The target was a CS domain-containing protein from Methanobacteriaceae.

Target sequence: MKLTYIPSAYITHTGKIYEITVEVPGVKKSDIHLEMTEHGFCLNAEGEKFKYSGCWSLAHRVKPETASAGFSDGLLRITVELAEGVKGLEVPVD

Starting minibinder sequence: SVPDVSFEEIEDFVQEVLEEMLGEVTLLSMELEPVEEDIGNVLAIFRHRGRIETMPFELDVNQ

Modelled complex:
Amino acid sequence: MKLTYIPSAYITHTGKIYEITVEVPGVKKSDIHLEMTEHGFCLNAEGEKFKYSGCWSLAHRVKPETASAGFSDGLLRITVELAEGVKGLEVPVD
Amino acid sequence: SVPDVSFEEIEDFVQEVLEEMLGEVTLLSMELEPVEEDIGNVLAIFRHRGRIETMPFELDVNQ
Repeated sequence: MKLTYIPSAYITHTGKIYEITVEVPGVKKSDIHLEMTEHGFCLNAEGEKFKYSGCWSLAHRVKPETASAGFSDGLLRITVELAEGVKGLEVPVD
Repeated sequence: SVPDVSFEEIEDFVQEVLEEMLGEVTLLSMELEPVEEDIGNVLAIFRHRGRIETMPFELDVNQ
């Protein structure tokens, strides 16, 4: 038997950086698999009797190559930079 | 399937998992809703550090 739980995630951004905290108590750092895309992230963390599994969308596009994550005390803390937006163009008015 | 495992066996398993996840907990009640042959939805109601909390799980009896 195995239980699956979708963990709690807290997602905020200040300036140009997302700060994300995911609550995944009861697993080891080595059990955590985190994937970041330009539009969101997926987390899988598998223990013996249970696993955490979930995907989250981000409201702003990000640069996945800038993502950084640390784990301690059951909390996964992720930072990632917002992508620089498409530069606007002035539209001539006729 | 969920009917192939007793309710009491599932309760004991849920208690063990909650202890592994959160430390000391006391399972107060459990609701089980079968979804597929081997899959069920579990709602655990438990006491943790003096508070009553709930957690929803998906149970796979063959995993």

All structures and effects on binding described here were predicted by computation, and none was measured.

## Round 1: F13H/M55P/V61A

The starting design served as the first template, the design to beat, and received F13H/M55P/V61A. F13, in the binder's first helix, lay against target M1, K2, L3 and K49; M55, in its third strand, met target Y5; and loop residue V61 touched target M1.

The model suggested that these substitutions left affinity much lower than before. It could not place the variant reliably. All three reduced nonpolar surface, and proline suits strands poorly, but their effects could not be separated.

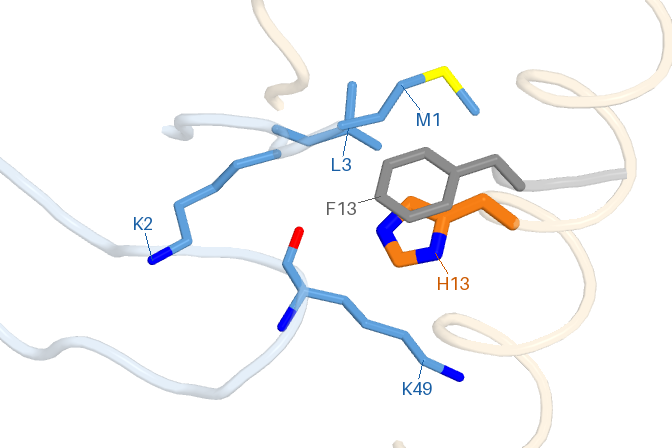
F13H overlaid on the template's pose, with the old side chain in gray, the new one in orange, and target M1, K2, L3 and K49 in blue. Each close-up shows one of several predicted models, with close polar atoms joined by dashes; some don't hold up in repeat predictions, and the text doesn't count them.

## Round 2: F13Q

F13Q alone replaced the ring that lay between target residues M1 to L3 and K49. Predicted binding went down sharply, and no dependable pose emerged. A flexible, polar amide was probably a poor substitute for a broad hydrophobic face against methionine, leucine and the carbon chains of lysine.

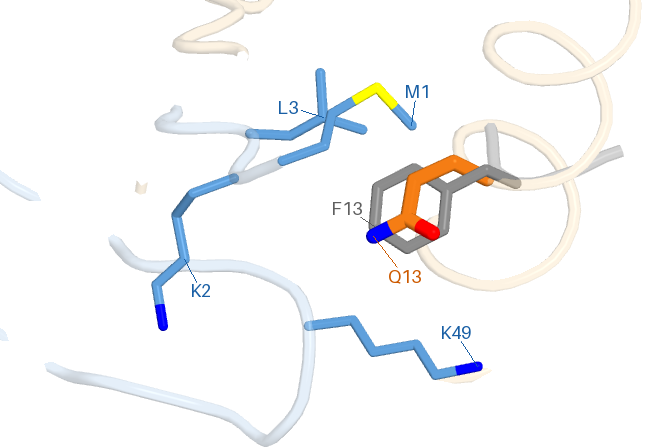
F13Q beside target M1, K2, L3 and K49.

## Round 3: V17Y/M21V/M55I

V17Y/M21V/M55I reshaped three hydrophobic side chains. On the helix, V17 touched target L3, K49 and F50, and M21 reached target Y5, F50 and Y52; M55 met Y5 from the strand.

With these substitutions, the binder's modelled hold loosened greatly, and its position became uncertain. Tyrosine may have crowded its site, while the shorter, branched replacements may have lacked methionine's reach.

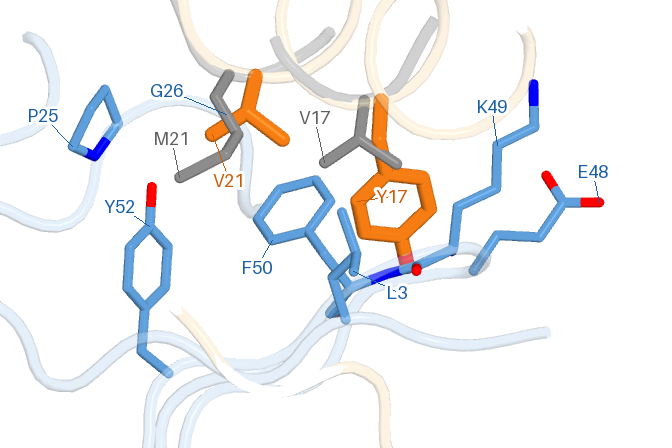
V17Y and M21V overlaid on the template's pose, near target L3, K49, F50 and Y52.

## Round 4: E58R

E58R reversed the charge of a strand residue whose backbone was hydrogen-bonded to that of target T4. The substitution appeared beneficial to predicted binding, and the variant became the template.

R58 made the same backbone bond, so the contacts did not explain the gain. One possibility was that reducing the negative charge of this very acidic binder improved its longer-range electrostatics.

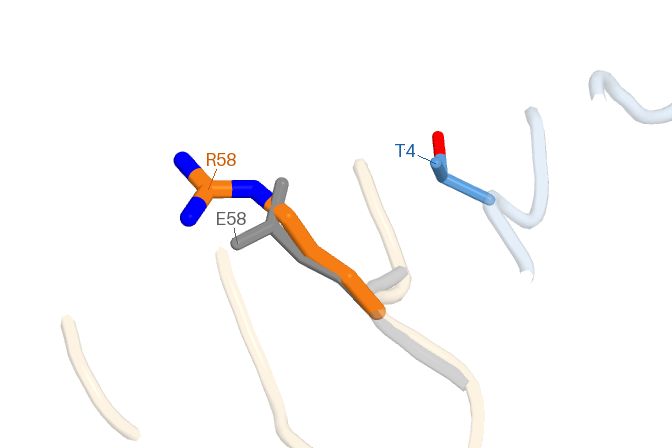
E58R opposite target T4.

## Round 5: F13R/V17P/M21Q

F13R/V17P/M21Q altered successive turns of the helix. In the new template, F13 and V17 shared target L3 and K49, while M21 rested against target F50 and Y52.

Under these substitutions, computed affinity fell steeply, and no reliable complex was found. The likely causes were polar groups entering a hydrophobic face and a mid-helix proline, which cannot donate the usual backbone hydrogen bond.

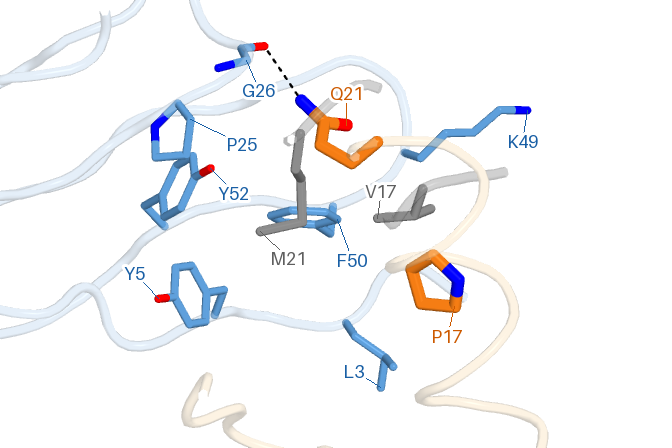
V17P and M21Q near target L3, Y5, K49, F50 and Y52.

## Round 6: V17Y

V17Y, now on its own, enlarged the valine that sat among target L3, K49 and F50. The computed verdict was much worse binding, with no trustworthy pose.

The space apparently suited a compact side chain and could not take a phenol ring. This substitution might have sufficed for the loss in round 3, although that did not show its companions there to be harmless.

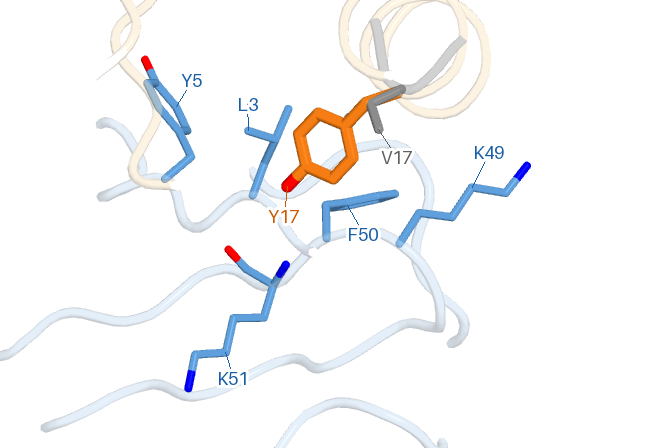
V17Y overlaid on the template's pose, among target L3, Y5, K49, F50 and K51.

## Round 7: E16V

E16V removed a helix glutamate that lay along target K49 and formed a salt bridge with it. The model suggested that this left affinity lower than before.

V16 still touched K49 but could not pair with its charge. The lost salt bridge was the likeliest cause, perhaps compounded by valine's weaker preference for helices.

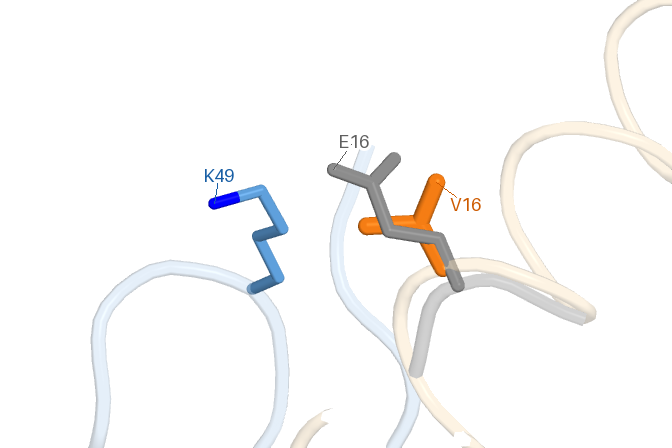
E16V beside target K49.

## Round 8: M55Q

M55Q changed only the strand methionine resting on target Y5. Binding was predicted to drop heavily, and the binder could no longer be positioned with confidence.

Glutamine is close to methionine in length, which pointed to polarity as the problem. A nonpolar, polarizable thioether sits well on an aromatic ring, whereas an amide is costly to bury without hydrogen-bond partners.

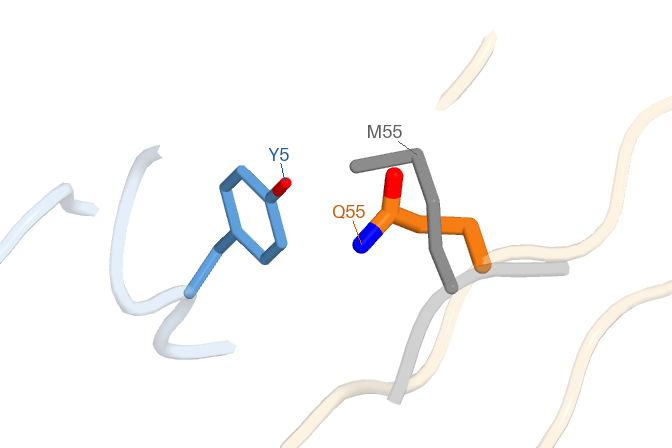
M55Q beside target Y5.

## Round 9: V5M/M55E/L59I

V5M/M55E/L59I involved the binder's loop residue V5, which touched target M1, and two strand residues: M55 on target Y5, and L59 on target M1 and L3.

With this set, the predicted hold slackened markedly, leaving no credible pose. After round 8, a carboxylate at position 55 was the natural suspect, but none of the three substitutions was tested alone.

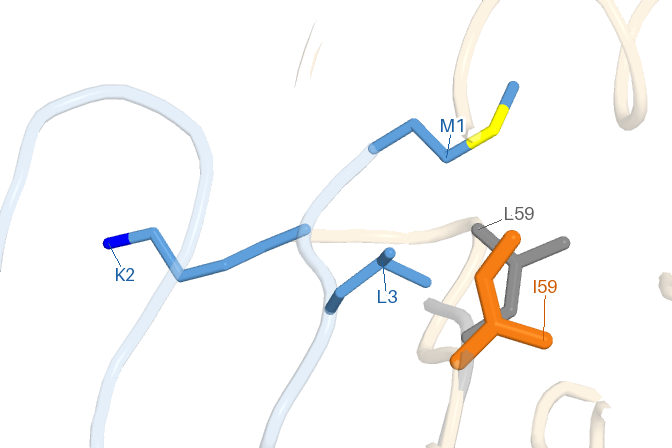
L59I near target M1, K2 and L3.

## Round 10: V14W

V14W placed the largest side chain at a helix position that only grazed target L3. It appeared highly detrimental to modelled binding, and the new contacts could not be established.

Light contact with the target need not mean spare room. The indole may have collided with the target or disturbed the binder's own packing.

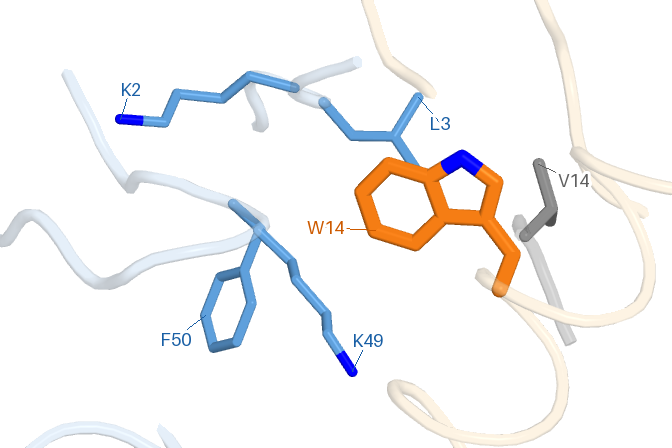
V14W overlaid on the template's pose, near target K2, L3, K49 and F50.

## Round 11: E20D/M21L/M55R

In E20D/M21L/M55R, the first substitution shortened a helix residue that skimmed target G26, K49 and F50. The others replaced the methionines lying on target F50 and Y52 and on target Y5, respectively.

Under this combination, expected affinity went far down, and the arrangement of the complex was unresolved. Arginine again made position 55 polar, and leucine may have fitted the aromatic rings less well than unbranched methionine.

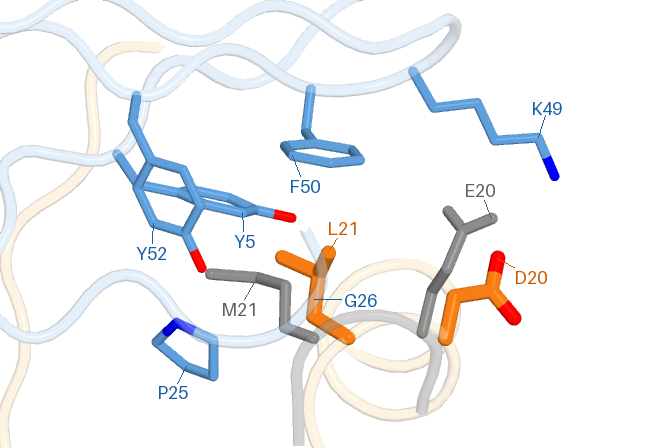
E20D and M21L near target Y5, G26, K49, F50 and Y52.

## Round 12: I10P/F13L/F57Q

I10P/F13L/F57Q changed a helix residue in slight contact with target M1, together with two phenylalanines. F13 covered target M1 to L3 and K49, and F57, on the strand, spanned target L3 and Y5.

The prediction came out far worse, without a well-defined pose. Removing both rings plausibly uncovered target L3, and proline may also have distorted the helix.

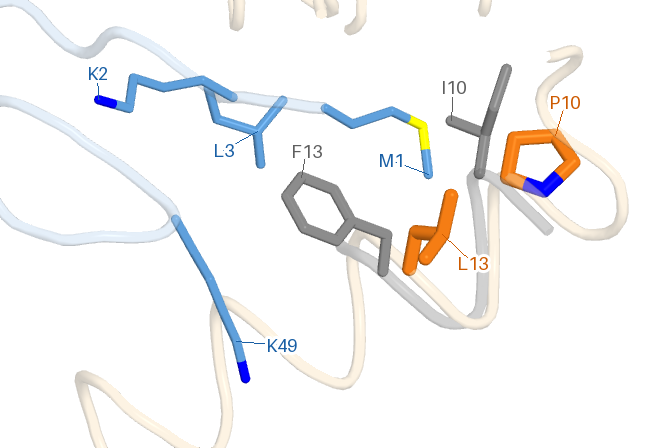
I10P and F13L overlaid on the template's pose, with target M1, K2, L3 and K49.

## Round 13: E9T/E20Q/P56I

E9T/E20Q/P56I affected both helix and strand. E9 brushed target M1, E20 lightly met target G26, K49 and F50, and P56 lay against target Y5. The model suggested that the substitutions left affinity higher than before, and all three joined R58 in the template.

T9 and Q20 kept the same faint contacts, while I56 only grazed target T4 and Y5, so the contacts offered no clear explanation. Isoleucine may have steadied the strand better than proline, or shedding two more negative charges may have helped.

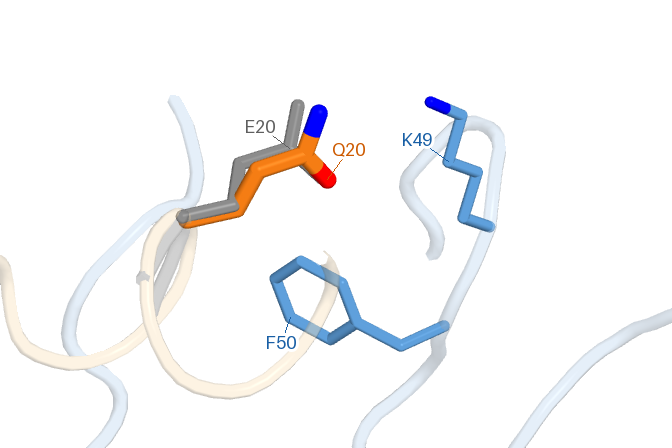
E20Q beside target K49 and F50.

## Round 14: T9S

T9S took a methyl group from the newly installed threonine, which had only marginal contact with target M1. Predicted binding stayed about level, and the template kept T9. Serine touched M1 just as lightly, suggesting that the methyl group contributed little.

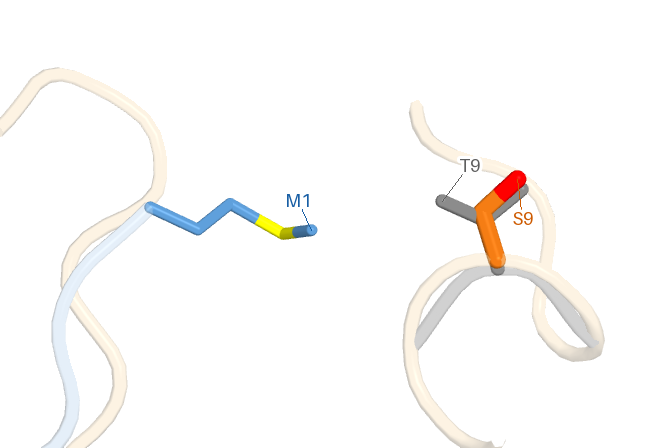
T9S near target M1.

## Round 15: V17A/L59H/D60N

V17A/L59H/D60N altered the valine among target L3, K49 and F50, the leucine on target M1 and L3, and a strand aspartate whose backbone paired with target K2.

With these substitutions, the computed hold weakened severely, and no pose could be trusted. Asparagine can make the same backbone bond, so suspicion fell more on the smaller alanine and more polar histidine around target L3.

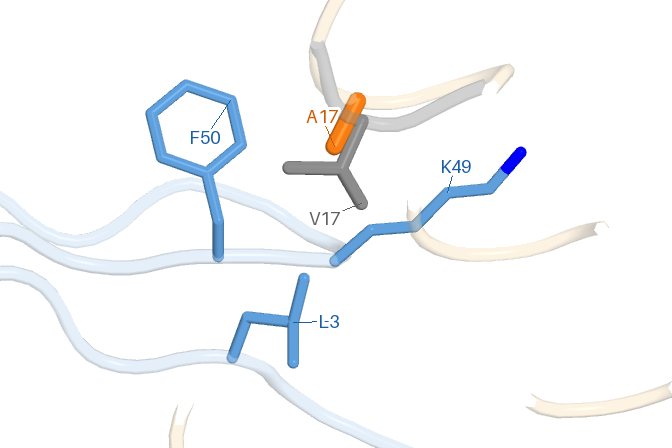
V17A overlaid on the template's pose, among target L3, K49 and F50.

## Round 16: Q20E/M55A/R58Q

Q20E/M55A/R58Q restored glutamate at the fringe of target G26, K49 and F50, shortened the methionine on target Y5, and replaced the arginine paired with target T4. The set appeared strongly detrimental to predicted binding.

E20 settled against F50 and Q58 kept the backbone bond to T4, but A55 scarcely reached Y5. Lost cover of that ring was a plausible cause, although the binder had also regained negative charge.

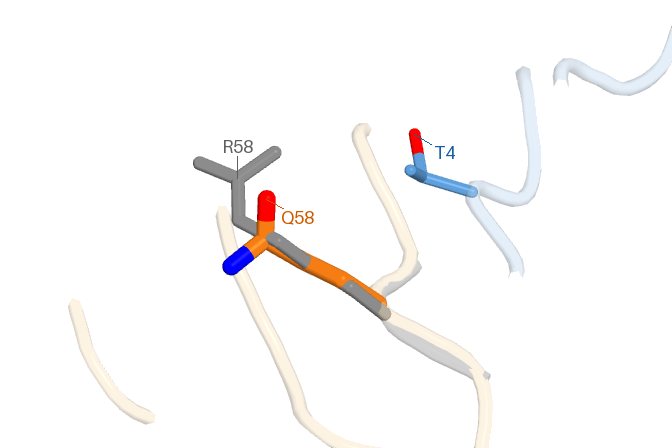
R58Q opposite target T4.

## Round 17: E16D/F57V/L59Y

E16D/F57V/L59Y shortened the salt-bridge partner of target K49 and resized two strand residues: F57, on target L3 and Y5, and L59, on target M1 and L3.

Under these substitutions, modelled affinity dropped a long way, and the binder's placement was unclear. Valine may have left a hollow while tyrosine overfilled the neighbouring site; a ring gained at one position need not replace a ring lost at another.

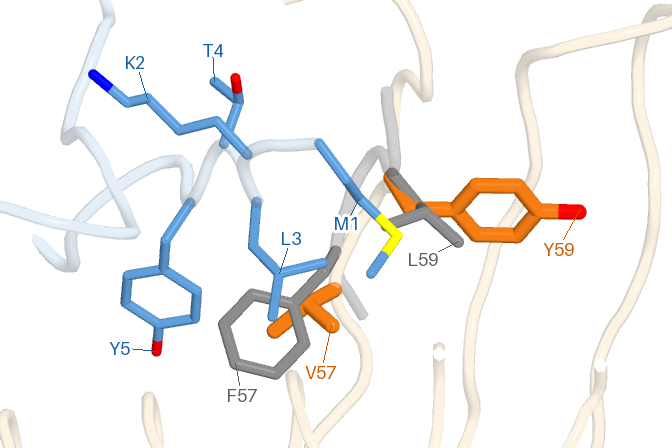
F57V and L59Y along target M1, K2, L3, T4 and Y5.

## Round 18: F13I/V14W/M21W

F13I/V14W/M21W redistributed bulk along the helix. F13 covered target M1 to L3 and K49, V14 just reached target L3, and M21 met target Y5, F50 and Y52.

The call was for much weaker predicted binding, with no convincing pose. V14W had been damaging alone and might have been enough here. All three replacements were hydrophobic, which suggested that shape mattered as well as polarity.

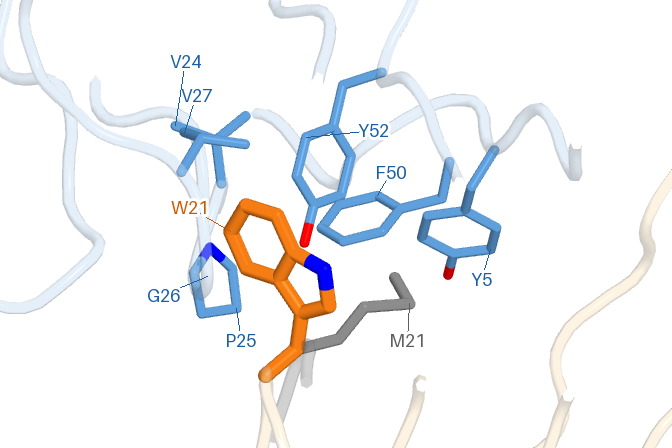
M21W overlaid on the template's pose, near target Y5, P25, F50 and Y52.

## Round 19: E16D/V17A/M55I

E16D/V17A/M55I reduced the reach of the glutamate bridging to target K49, the valine among target L3, K49 and F50, and the methionine on target Y5. The model suggested that this left affinity far below the template's.

D16 still touched K49 but lost the salt bridge, and A17 retained only F50. I55 stayed on Y5, and binder V14 now pressed against target L3. That added contact apparently could not offset the losses at positions 16 and 17, though a poorer fit of I55 remained possible.

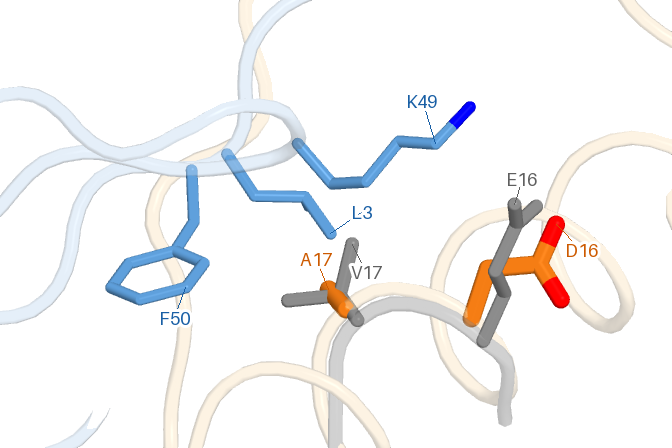
E16D and V17A near target L3, K49 and F50.

## The final design and the target's preferences

The best design was the template established in round 13. It carried E9T/E20Q/P56I/E58R, had a confidently modelled interface, and was predicted to bind far better than the starting design.

Final sequence: SVPDVSFETIEDFVQEVLEQMLGEVTLLSMELEPVEEDIGNVLAIFRHRGRIETMIFRLDVNQ

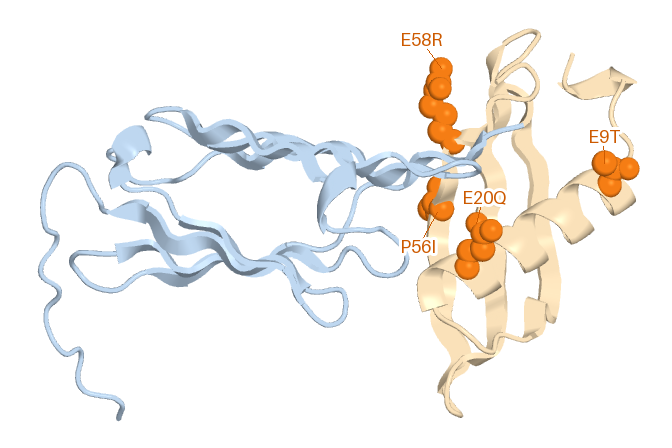
The final complex, with the target in pale blue, the binder in pale orange, and the side chains of E9T/E20Q/P56I/E58R as orange spheres.

The predictions favored a binder that paired one strand with the target's N-terminal strand and covered the adjoining hydrophobic surface from both strand and helix. Binder positions 58 and 60 supplied backbone hydrogen bonds to target T4 and K2. Binder F13, V17, F57 and L59 surrounded target L3; M21, M55 and F57 met target Y5; and M21 also reached target F50 and Y52. At the margins, binder L22 touched target P25, and V61 touched target M1.

Single substitutions gave the firmest guidance, favoring a hydrophobic ring at binder position 13, compact valines at 14 and 17, a long nonpolar methionine at 55, and glutamate at 16 to pair with target K49. Keeping flexible M21, aromatic F57 and aliphatic L59 was also favored, though these were changed only in combinations.

The predictions disfavored polar groups in the hydrophobic face and large rings at positions 14 and 17, as well as combinations that shortened central side chains or put proline into the helix or strand. They favored leaving that face intact and adjusting its surroundings, with fewer acidic side chains at positions 9, 20 and 58 and, as part of one combined change, isoleucine in place of proline at 56.